# Side-chain swaps in an antibody Fv against acylphosphatase

The starting design is an antibody Fv that sits with loops from both chains against a lysine-rich face of an acylphosphatase from Obtectomera. Nothing here is measured: every structure and outcome is a prediction.

Target: MMAVNKVNSVTADFEVFGKVQGVFFRKFTQKKALELGLKGWVMNTAQGTVIGQLQGPSTAVDDMKLWLQKVGSPKSKIEKAAFRNEGNIKCCAFRTFEIRK

Starting Fv: VH: QVQLQQSGPRLVRPSQTLSLTCAISGDSISTLAVLWSWIRQSPSRGLEWLGRTIYYGYWDNDYAVSVKSRITVNPDTSRNQFTLQLNSVTPEDTALYYCARESLIVIPSNDEDYLYWGQGTLVTVSS VL: QSALTQPASVSGSPGQSITISCTGTSSDGGYYTNFNWYQQHPDKAPKVLLYENSKRASGVSSRFSGSKSGNTASLTISGLQAEDQADYHCSSFDSDDLLVFGGGTKLTVL

The predicted pose of the binder on its target:
């Protein structure tokens, strides 16, 4: 734990397309991210998509990416998830995983 | 078949606490990802959502801004029910109160996954 | 938080079709994407007609149909009958996932 801040963490930006607004997608994203120990944020866009950032251990980020592509909230229908600005980071920029307006 | 049976007093004095109970049969209050809500209806404000409780593996609550400082919605797992508590009532709180159920999980069977209403309880707040 | 706007009243004659609108207005740019419709006769609880914009609840006649374009949902009642005289409400979750109701529409069957 003391040296965990030096363990390789990763960041990824995401955008999810489909029936993803008005279906509690952001709440279930937050719930899943917290279960995986991830930091970041999620929000709705004016274009009808859901965007955010994921930060944490690479295995947890990979699990979350799969969830965003294939699972989502129960009433959602995901057409695709796009990921950008991926890379290694020394420490997370966020303290928790929050829903933004 | 899910059924919601409401109970509680019909008359409450101003400044007191309004308490209503919604008993559930045909489902469990602890069913994952089900919204258990309170809604009221008055001639001046129409239908007004008040708040809810939901189980995500932990309990989570949301309340309407208009009543947030005065409202509590509590699940009671031992009695399979949930309650509304509205503090410091005024005559403006006179309304027909409903409990309601809505599942956030899509179920392919015959189960209802849209908003299902209790029978309603008219509560009058007057001295 | 945004309100859903419905016309206060609509009317029609037996056999006609009528449409009731429900428009989300929001200064914060929230999306209303998933609308429900309810019928309420006097002294009765609201009853769900449509959910997820266009899906009919169990036992609801195919005379009731729904659609959505942008932040506006529409309920259409075809083959209007005397028993359709009632109040009609819409609801949707706002951008904070809180439930919002429209002001209601009184349908009069002439």
């Amino acid at each position: 734990m003391m040296a965990v801040n030096k363990v390789n963490s990763v960041t990824a930006d995401f955008e999810v397309f489909g029936k993803v607004q008005g279906v509690f997608f952001r709440k279930f994203t937050q719930k899943k991210a917290l279960e995986l120990g991830l930091k970041g944020w999620v929000m709705n866009t004016a274009q009808g998509t859901v965007i955010g950032q994921l930060q944490g251990p690479s295995t947890a980020v990979d699990d979350m990416k799969l969830w965003l592509q294939k699972v989502g909230s129960p009433k959602s229908k995901i057409e695709k998830a796009a990921f950008r600005n991926e890379g290694n980071i020394k420490c997370c920029a966020f303290r928790t995983f929050e829903i933004r307006k | 078949q899910v059924q919601l049976q409401q109970s509680g007093p019909r008359l409450v004095r101003p400044s007191q606490t309004l308490s209503l109970t919604c008993a559930i049969s045909g489902d469990s209050i602890s069913t994952l990802a089900v919204l258990w809500s309170w809604i009221r209806q008055s001639p001046s404000r129409g239908l007004e959502w008040l708040g809810r409780t939901i189980y995500y593996g932990y309990w989570d609550n949301d309340y309407a801004v208009s009543v947030k400082s005065r409202i509590t919605v509590n699940p009671d797992t031992s009695r399979n029910q949930f309650t509304l508590q509205l503090n410091s009532v005024t005559p403006e709180d006179t309304a027909l109160y409903y409990c309601a159920r809505e599942s956030l999980i899509v179920i392919p069977s015959n189960d209802e996954d849209y908003l299902y209403w209790g029978q309603g309880t008219l509560v009058t707040v007057s001295s | 938080q945004s309100a859903l706007t419905q016309p206060a009243s609509v009317s029609g004659s037996p056999g006609q079709s009528i449409t009731i609108s429900c428009t989300g207005t929001s200064s914060d740019g929230g999306y209303y994407t998933n609308f429900n419709w309810y019928q309420q006769h006097p002294d009765k609880a609201p009853k769900v007609l449509l959910y997820e914009n266009s899906k009919r609840a169990s036992g609801v006649s195919s005379r009731f149909s729904g659609s959505k374009s942008g932040n506006t949902a529409s309920l259409t009642i075809s083959g209007l009958q005397a028993e359709d005289q009632a109040d009609y409400h819409c609801s949707s979750f706002d951008s904070d996932d809180l439930l919002v109701f429209g002001g209601g529409t009184k349908l009069t069957v002439l």

Numbering runs sequentially along each chain, with no antibody scheme. Binder residues are labelled heavy or light; all others are the target's.

Target Phe24 is surrounded by heavy Leu35, heavy Arg52, heavy Leu104, light Phe93 and light Asp97. Salt bridges join heavy Asp60 to Lys27, light Glu52 to Lys19 and light Asp97 to Arg26, while CDR-H3 runs along Pro74 and Lys75. Each mutant is built on and compared with the current lead, initially this design.

## 1. Light F93W/S95Y

In CDR-L3, light Phe93 rests on target Phe24, and light Ser95 hydrogen-bonds through its backbone to Arg26. Were the binder to take on both swaps, the predicted result would be a loss of binding. No reliable pose emerges, so crowding by the larger rings is only a guess. The start remains the lead.

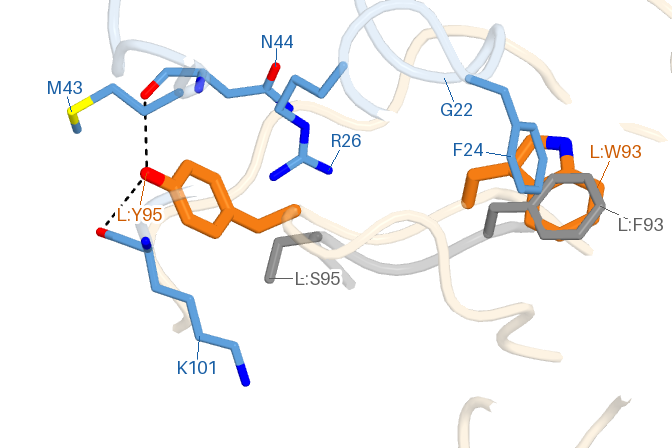
Light F93W/S95Y, with old side chains gray, new ones orange, and target Gly22, Phe24, Arg26, Met43, Asn44 and Lys101 blue. Throughout, dashed lines are the polar contacts of just the one model drawn; the text counts only contacts that most of the models share.

## 2. Light Y31I/N34D

In CDR-L1, light Tyr31 lies against target Gln21 and Thr45 through Gly48, hydrogen-bonding to the backbone of Ala46 and Gln47. Light Asn34 just grazes Gly22. Predicted binding improves after these swaps, and both carry forward.

Light Ile31 keeps only faint contact, while light Asp34 forms a salt bridge with Lys19. The charge pair plausibly outweighs the lost tyrosine contacts, but neither swap is tested alone.

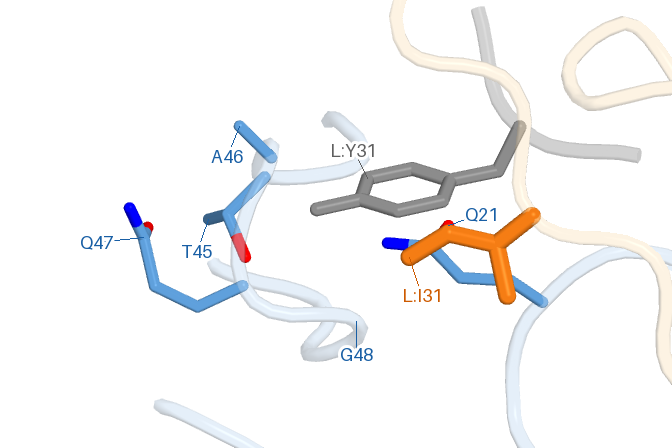
Light Y31I beside target Gln21, Thr45, Ala46, Gln47 and Gly48.

## 3. Heavy E102W/L104Y

In the current lead's CDR-H3, heavy Glu102 brushes target Lys75, and heavy Leu104 nestles against Phe24, Phe28 and Lys75. In this model, the pair appears to leave the binder far worse at binding. The mutant cannot be placed with confidence. Added bulk and the loss of an acid near a lysine are both possible causes.

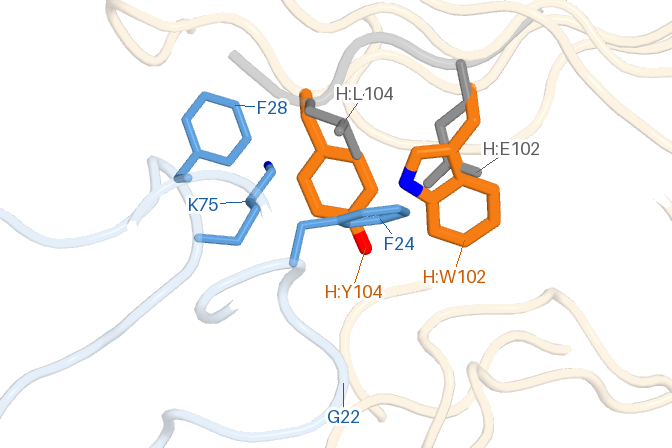
Heavy E102W/L104Y with target Gly22, Phe24, Phe28 and Lys75.

## 4. Heavy L104Y / light E52L

Tyrosine again replaces the leucine lying against target Phe24, Phe28 and Lys75, this time with a swap at light Glu52, a CDR-L2 residue now skimming Lys75. Scoring suggests much poorer binding, again without a dependable pose. Heavy L104Y is the common suspect, perhaps too long and polar for the spot, though its partners could also do harm.

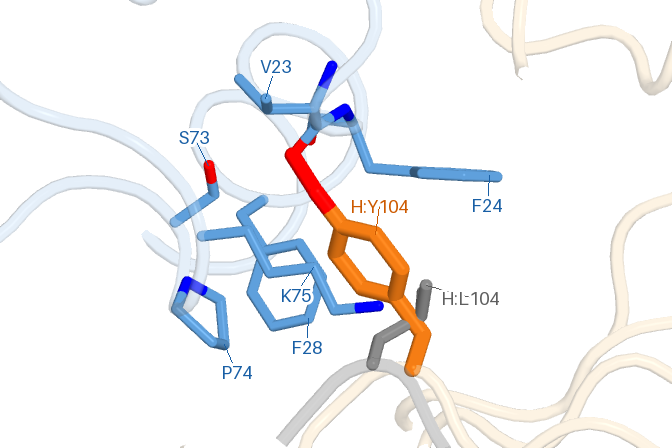
Heavy L104Y among target Val23, Phe24, Phe28, Ser73, Pro74 and Lys75.

## 5. Heavy Y58N/L104F

Heavy Tyr58 in CDR-H2 lightly touches target Lys27 and Gln30, and heavy Leu104 has the same neighbours as before. Introducing these swaps decreases predicted affinity.

Heavy Asn58 makes no lasting contact, and heavy Phe104 keeps Phe24 and Lys75 but loses Phe28. Heavy Arg52 also ends up near the like-charged Lys27. Poorer fit and repulsion may both contribute.

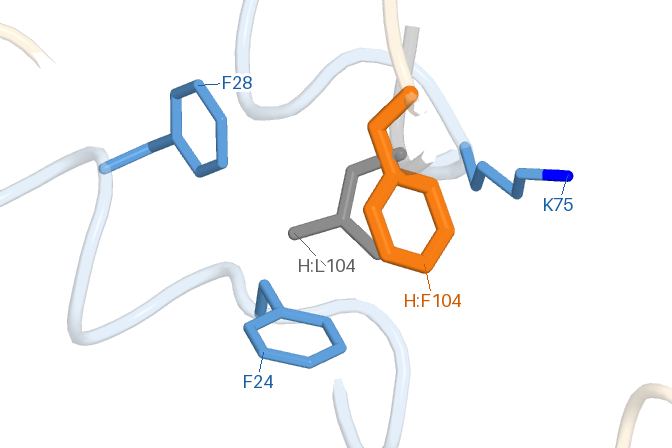
Heavy L104F with target Phe24, Phe28 and Lys75.

## 6. Heavy L104V / light I31T

This mutant shortens heavy Leu104, against target Phe24, Phe28 and Lys75, and light Ile31, at the fringe of Gln21 and Thr45 through Gly48. Were the binder to adopt both, it would be expected to lose affinity.

Heavy Val104 only grazes Lys75, and light Thr31 holds no contact. Valine seems too short to reach the aromatic rings, and a new hydrogen bond from light Asp97 to the Gly22 backbone apparently cannot compensate.

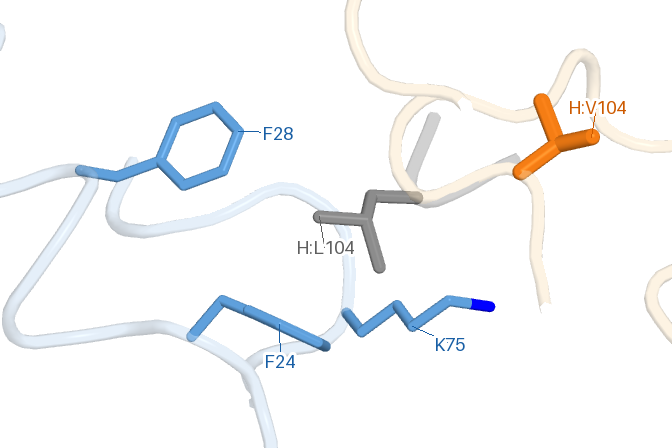
Heavy L104V with target Phe24, Phe28 and Lys75.

## 7. Heavy D60Y

Heavy Asp60 in CDR-H2 forms a salt bridge with target Lys27. Modelled binding deteriorates after this single swap.

The tyrosine hydrogen-bonds to Gln30, and light Glu52 gains a bridge to Lys75, but Lys27 loses its partner and has heavy Arg52 close by. The acid probably both holds the lysine and offsets the neighbouring positive charge.

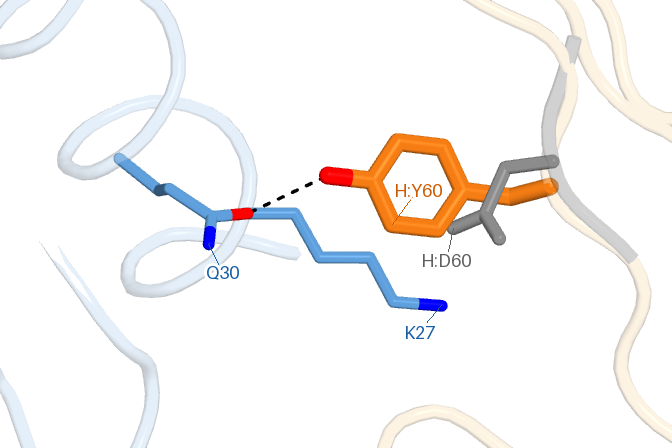
Heavy D60Y near target Lys27 and Gln30.

## 8. Heavy I29V/R52G

Heavy Ile29 in CDR-H1 has no regular contact with the target, while heavy Arg52 in CDR-H2 leans on Phe24. In this model, the swaps appear to leave the binder better at binding, making this the current lead.

Neither new residue holds a contact, and heavy Leu35 also leaves Phe24, so the contacts do not explain the gain. Removing a positive charge that can stray near Lys27 may help, but that swap is not isolated.

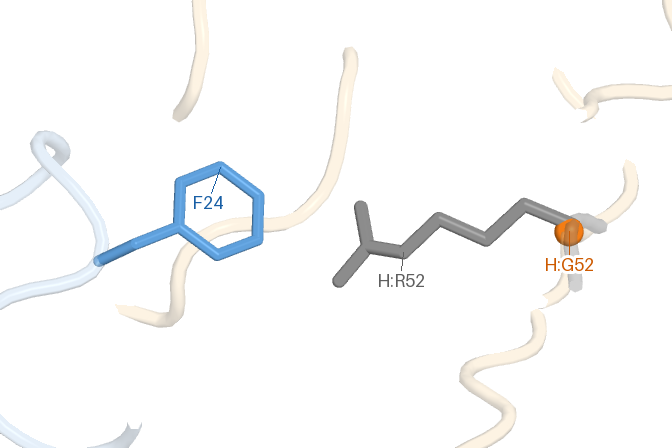
Heavy R52G beside target Phe24.

## 9. Light D34W/S95L

Light Asp34 pairs with target Lys19, and light Ser95 makes backbone hydrogen bonds to Arg26 and Asn44. Scoring this mutant suggests far poorer binding.

Light Leu95 keeps those bonds. Light Trp34 lies against Lys75 and Lys77 and bonds to the Lys75 backbone, while light Thr33 meets Val23. However, the Lys19 bridge is gone, as is one between light Asp96 and Arg26. Extra packing seems a poor trade for charge pairs.

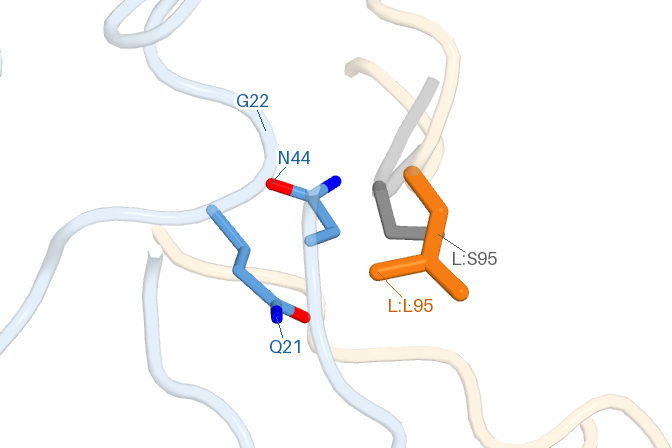
Light S95L with target Gln21, Gly22 and Asn44.

## 10. Heavy Y55F / light F93T

Heavy Tyr55 in CDR-H2 makes no consistent contact, whereas light Phe93 covers target Gly22 and Phe24. Were the binder to take both swaps, predicted binding would weaken.

Heavy Phe55 stays uninvolved, and light Thr93 scarcely reaches Gly22. Losing the ring against Phe24 is the likelier cause, despite a new bridge from light Asp96 to Lys101.

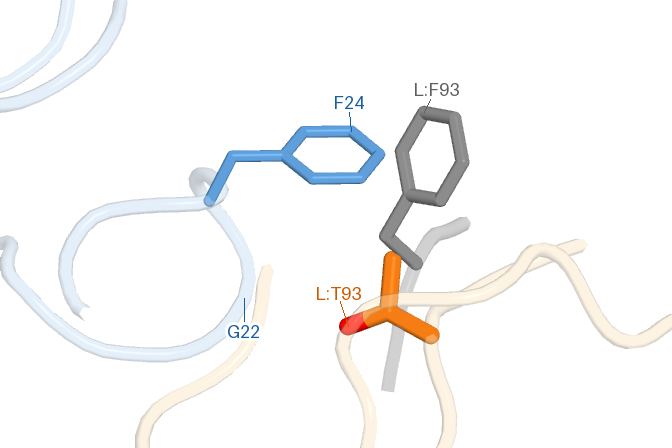
Light F93T with target Gly22 and Phe24.

## 11. Heavy L104F/Y114V

Heavy Leu104 now rests on target Phe24, and heavy Tyr114, also in CDR-H3, brushes Lys75. Computed binding deteriorates sharply after these swaps.

Heavy Phe104 touches Phe24 and Lys75, while heavy Val114 loses contact. Light Asp96 gives up its Arg26 bridge, and light Asp97 its bond to the Phe24 backbone. The changes in CDR-H3 may therefore disturb how CDR-L3 sits.

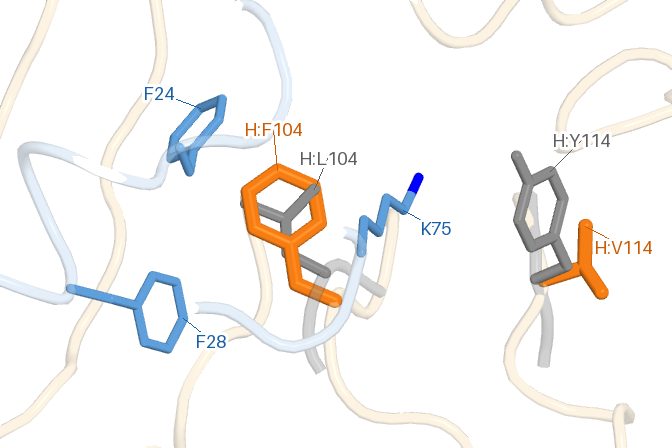
Heavy L104F/Y114V with target Phe24, Phe28 and Lys75.

## 12. Heavy I54M

Heavy Ile54 in CDR-H2 sits against target Phe24. Predicted binding improves with methionine there, and this mutant becomes the current lead.

Heavy Met54 still meets Phe24, and heavy Leu104 regains contact with Lys75. A flexible, unbranched side chain probably fits the ring better and lets neighbouring loops settle.

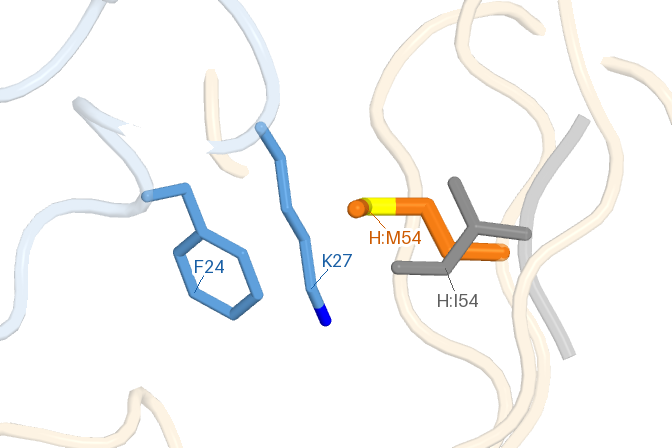
Heavy I54M near target Phe24 and Lys27.

## 13. Light D34R

This swap reverses the charge of light Asp34, the partner of target Lys19. In this model, it appears to leave the binder worse at binding.

The arginine lies against the like-charged Lys75, which heavy Leu104 no longer contacts. Heavy Ala33, heavy Tyr56 and heavy Val106 pick up Phe28, Gln30 and Lys75 respectively, apparently too little to repay exchanging attraction for repulsion. As a lone swap, this gives the clearest support for an acid here.

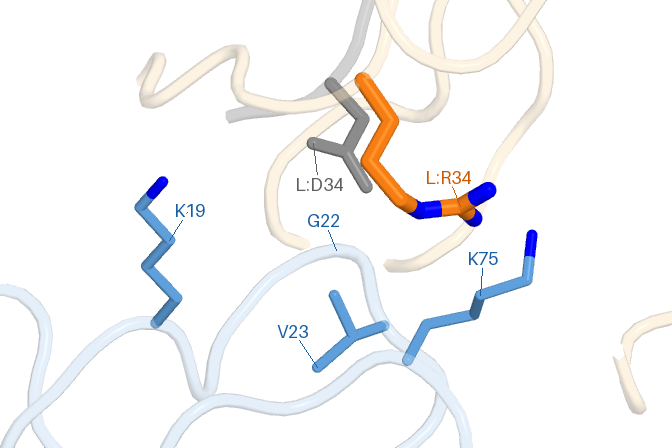
Light D34R with target Lys19, Gly22, Val23 and Lys75.

## 14. Heavy D60L / light D34Y

Heavy Asp60 and light Asp34 bridge to target Lys27 and Lys19 respectively. Scoring their replacement suggests much poorer binding.

Heavy Leu60 contacts Phe28 and Lys31, light Tyr34 contacts Val23 and Lys75, and light Thr33 bonds to the Gln21 backbone. Losing both bridges likely dominates, in line with the single swaps at these positions.

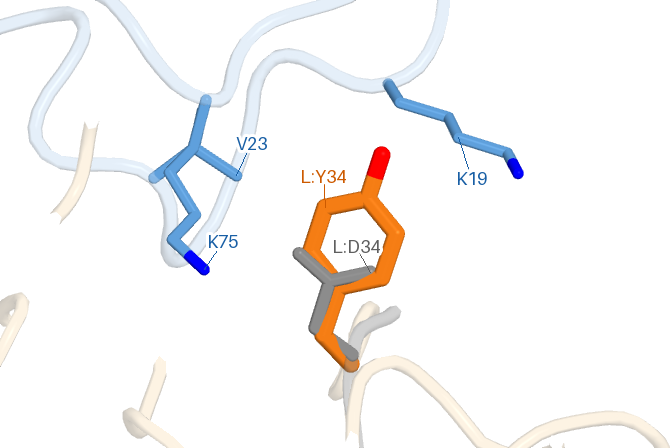
Light D34Y with target Lys19, Val23 and Lys75.

## 15. Heavy G57D / light E52Q

Heavy Gly57 in CDR-H2 is just within reach of target Lys31, as light Glu52 is of Lys75. Introducing these swaps lowers predicted affinity.

Heavy Asp57 lies against Lys31 and forms a salt bridge with it, but also approaches Glu35, while light Gln52 holds no contact. Repulsion from Glu35, the lost light-chain charge, or both could outweigh the new bridge.

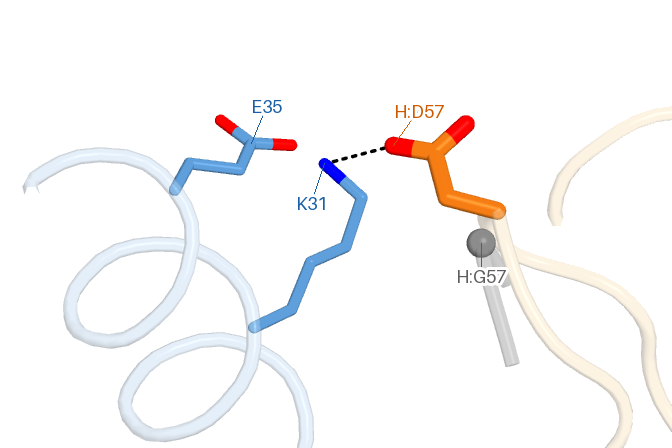
Heavy G57D near target Lys31 and Glu35.

## 16. Light S95M/D97F

Light Ser95 touches target Gln21 and makes backbone bonds to Arg26 and Asn44. Light Asp97 rests on Phe24, bridges to Arg26 and bonds to the backbone of Val23 and Phe24. Were the binder to take on both swaps, the predicted result would be a large loss of binding.

The pose shifts. Light Met95 keeps only the Arg26 bond, and light Phe97 lies against Phe24, Arg26, Lys27 and Ile99. Heavy Asp60 gains a Lys31 bridge, but heavy Met54, heavy Tyr56 and heavy Leu104 lose Phe24, Lys27 and Lys75 respectively. The aspartate's polar bonds probably help fix the binder's orientation.

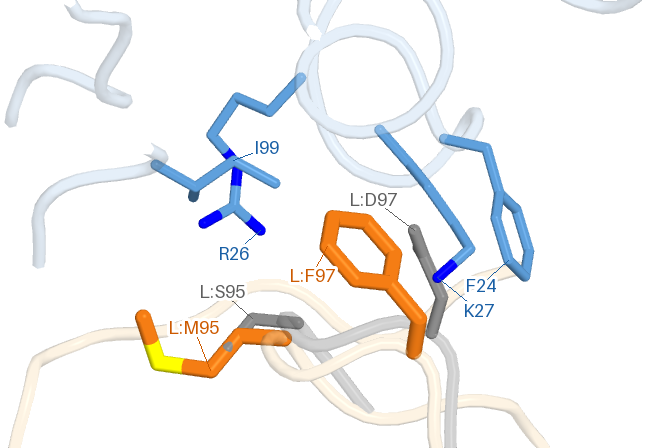
Light S95M/D97F with target Phe24, Arg26, Lys27 and Ile99, the old binder overlaid on the new pose.

## 17. Heavy M54R/G57Y

Heavy Met54 lies on target Phe24, and heavy Gly57 skims Lys31. Predicted binding deteriorates severely after these swaps. There is no trustworthy pose to inspect. Arginine may suit a hydrophobic contact near Lys27 poorly, or the loop may not accommodate tyrosine in place of glycine.

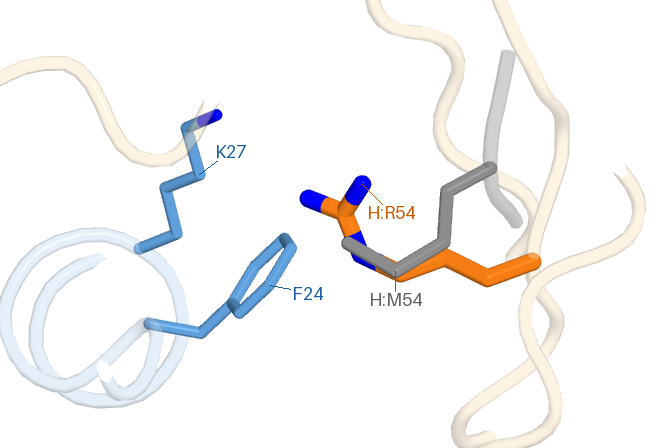
Heavy M54R near target Phe24 and Lys27.

## What this target wants from a binder

The best design is mutant 12, carrying heavy I29V/R52G/I54M and light Y31I/N34D. It is predicted to bind far better than the start, with a confidently modelled interface.

Final Fv: VH: QVQLQQSGPRLVRPSQTLSLTCAISGDSVSTLAVLWSWIRQSPSRGLEWLGGTMYYGYWDNDYAVSVKSRITVNPDTSRNQFTLQLNSVTPEDTALYYCARESLIVIPSNDEDYLYWGQGTLVTVSS VL: QSALTQPASVSGSPGQSITISCTGTSSDGGIYTDFNWYQQHPDKAPKVLLYENSKRASGVSSRFSGSKSGNTASLTISGLQAEDQADYHCSSFDSDDLLVFGGGTKLTVL

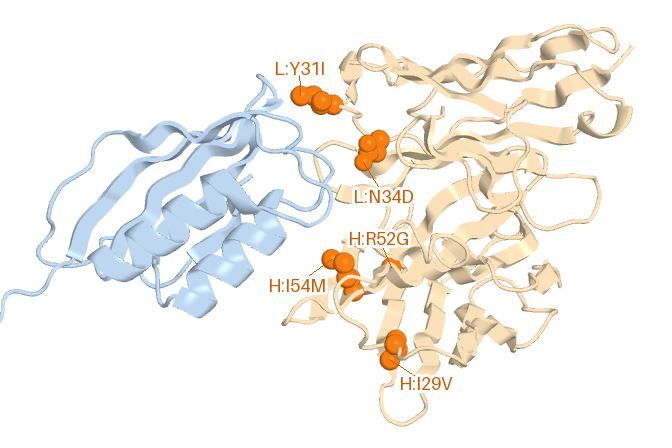
The whole final complex, with the target pale blue, the binder pale orange and side chains that differ from the start as orange spheres.

The predictions favor closely fitted hydrophobic side chains around target Phe24: methionine at heavy 54, leucine at heavy 104 and phenylalanine at light 93. Larger and smaller replacements at the last two all fare worse, although always alongside another swap. Heavy Tyr56 and heavy Tyr58 extend the packing along the target helix, and heavy Ile105 covers Pro74.

Around that core, the models favor acids facing the target's basic residues: light Asp34 for Lys19, heavy Asp60 and framework heavy Asp62 for Lys27, and light Asp96 and light Asp97 for Arg26. Light 95 hydrogen-bonds through its backbone, and a small serine appears sufficient there.

The predictions argue against trading these salt bridges for bulky hydrophobic contacts, placing positive charge near Lys27 or Lys75, and adding an acid beside Lys31 without allowing for Glu35.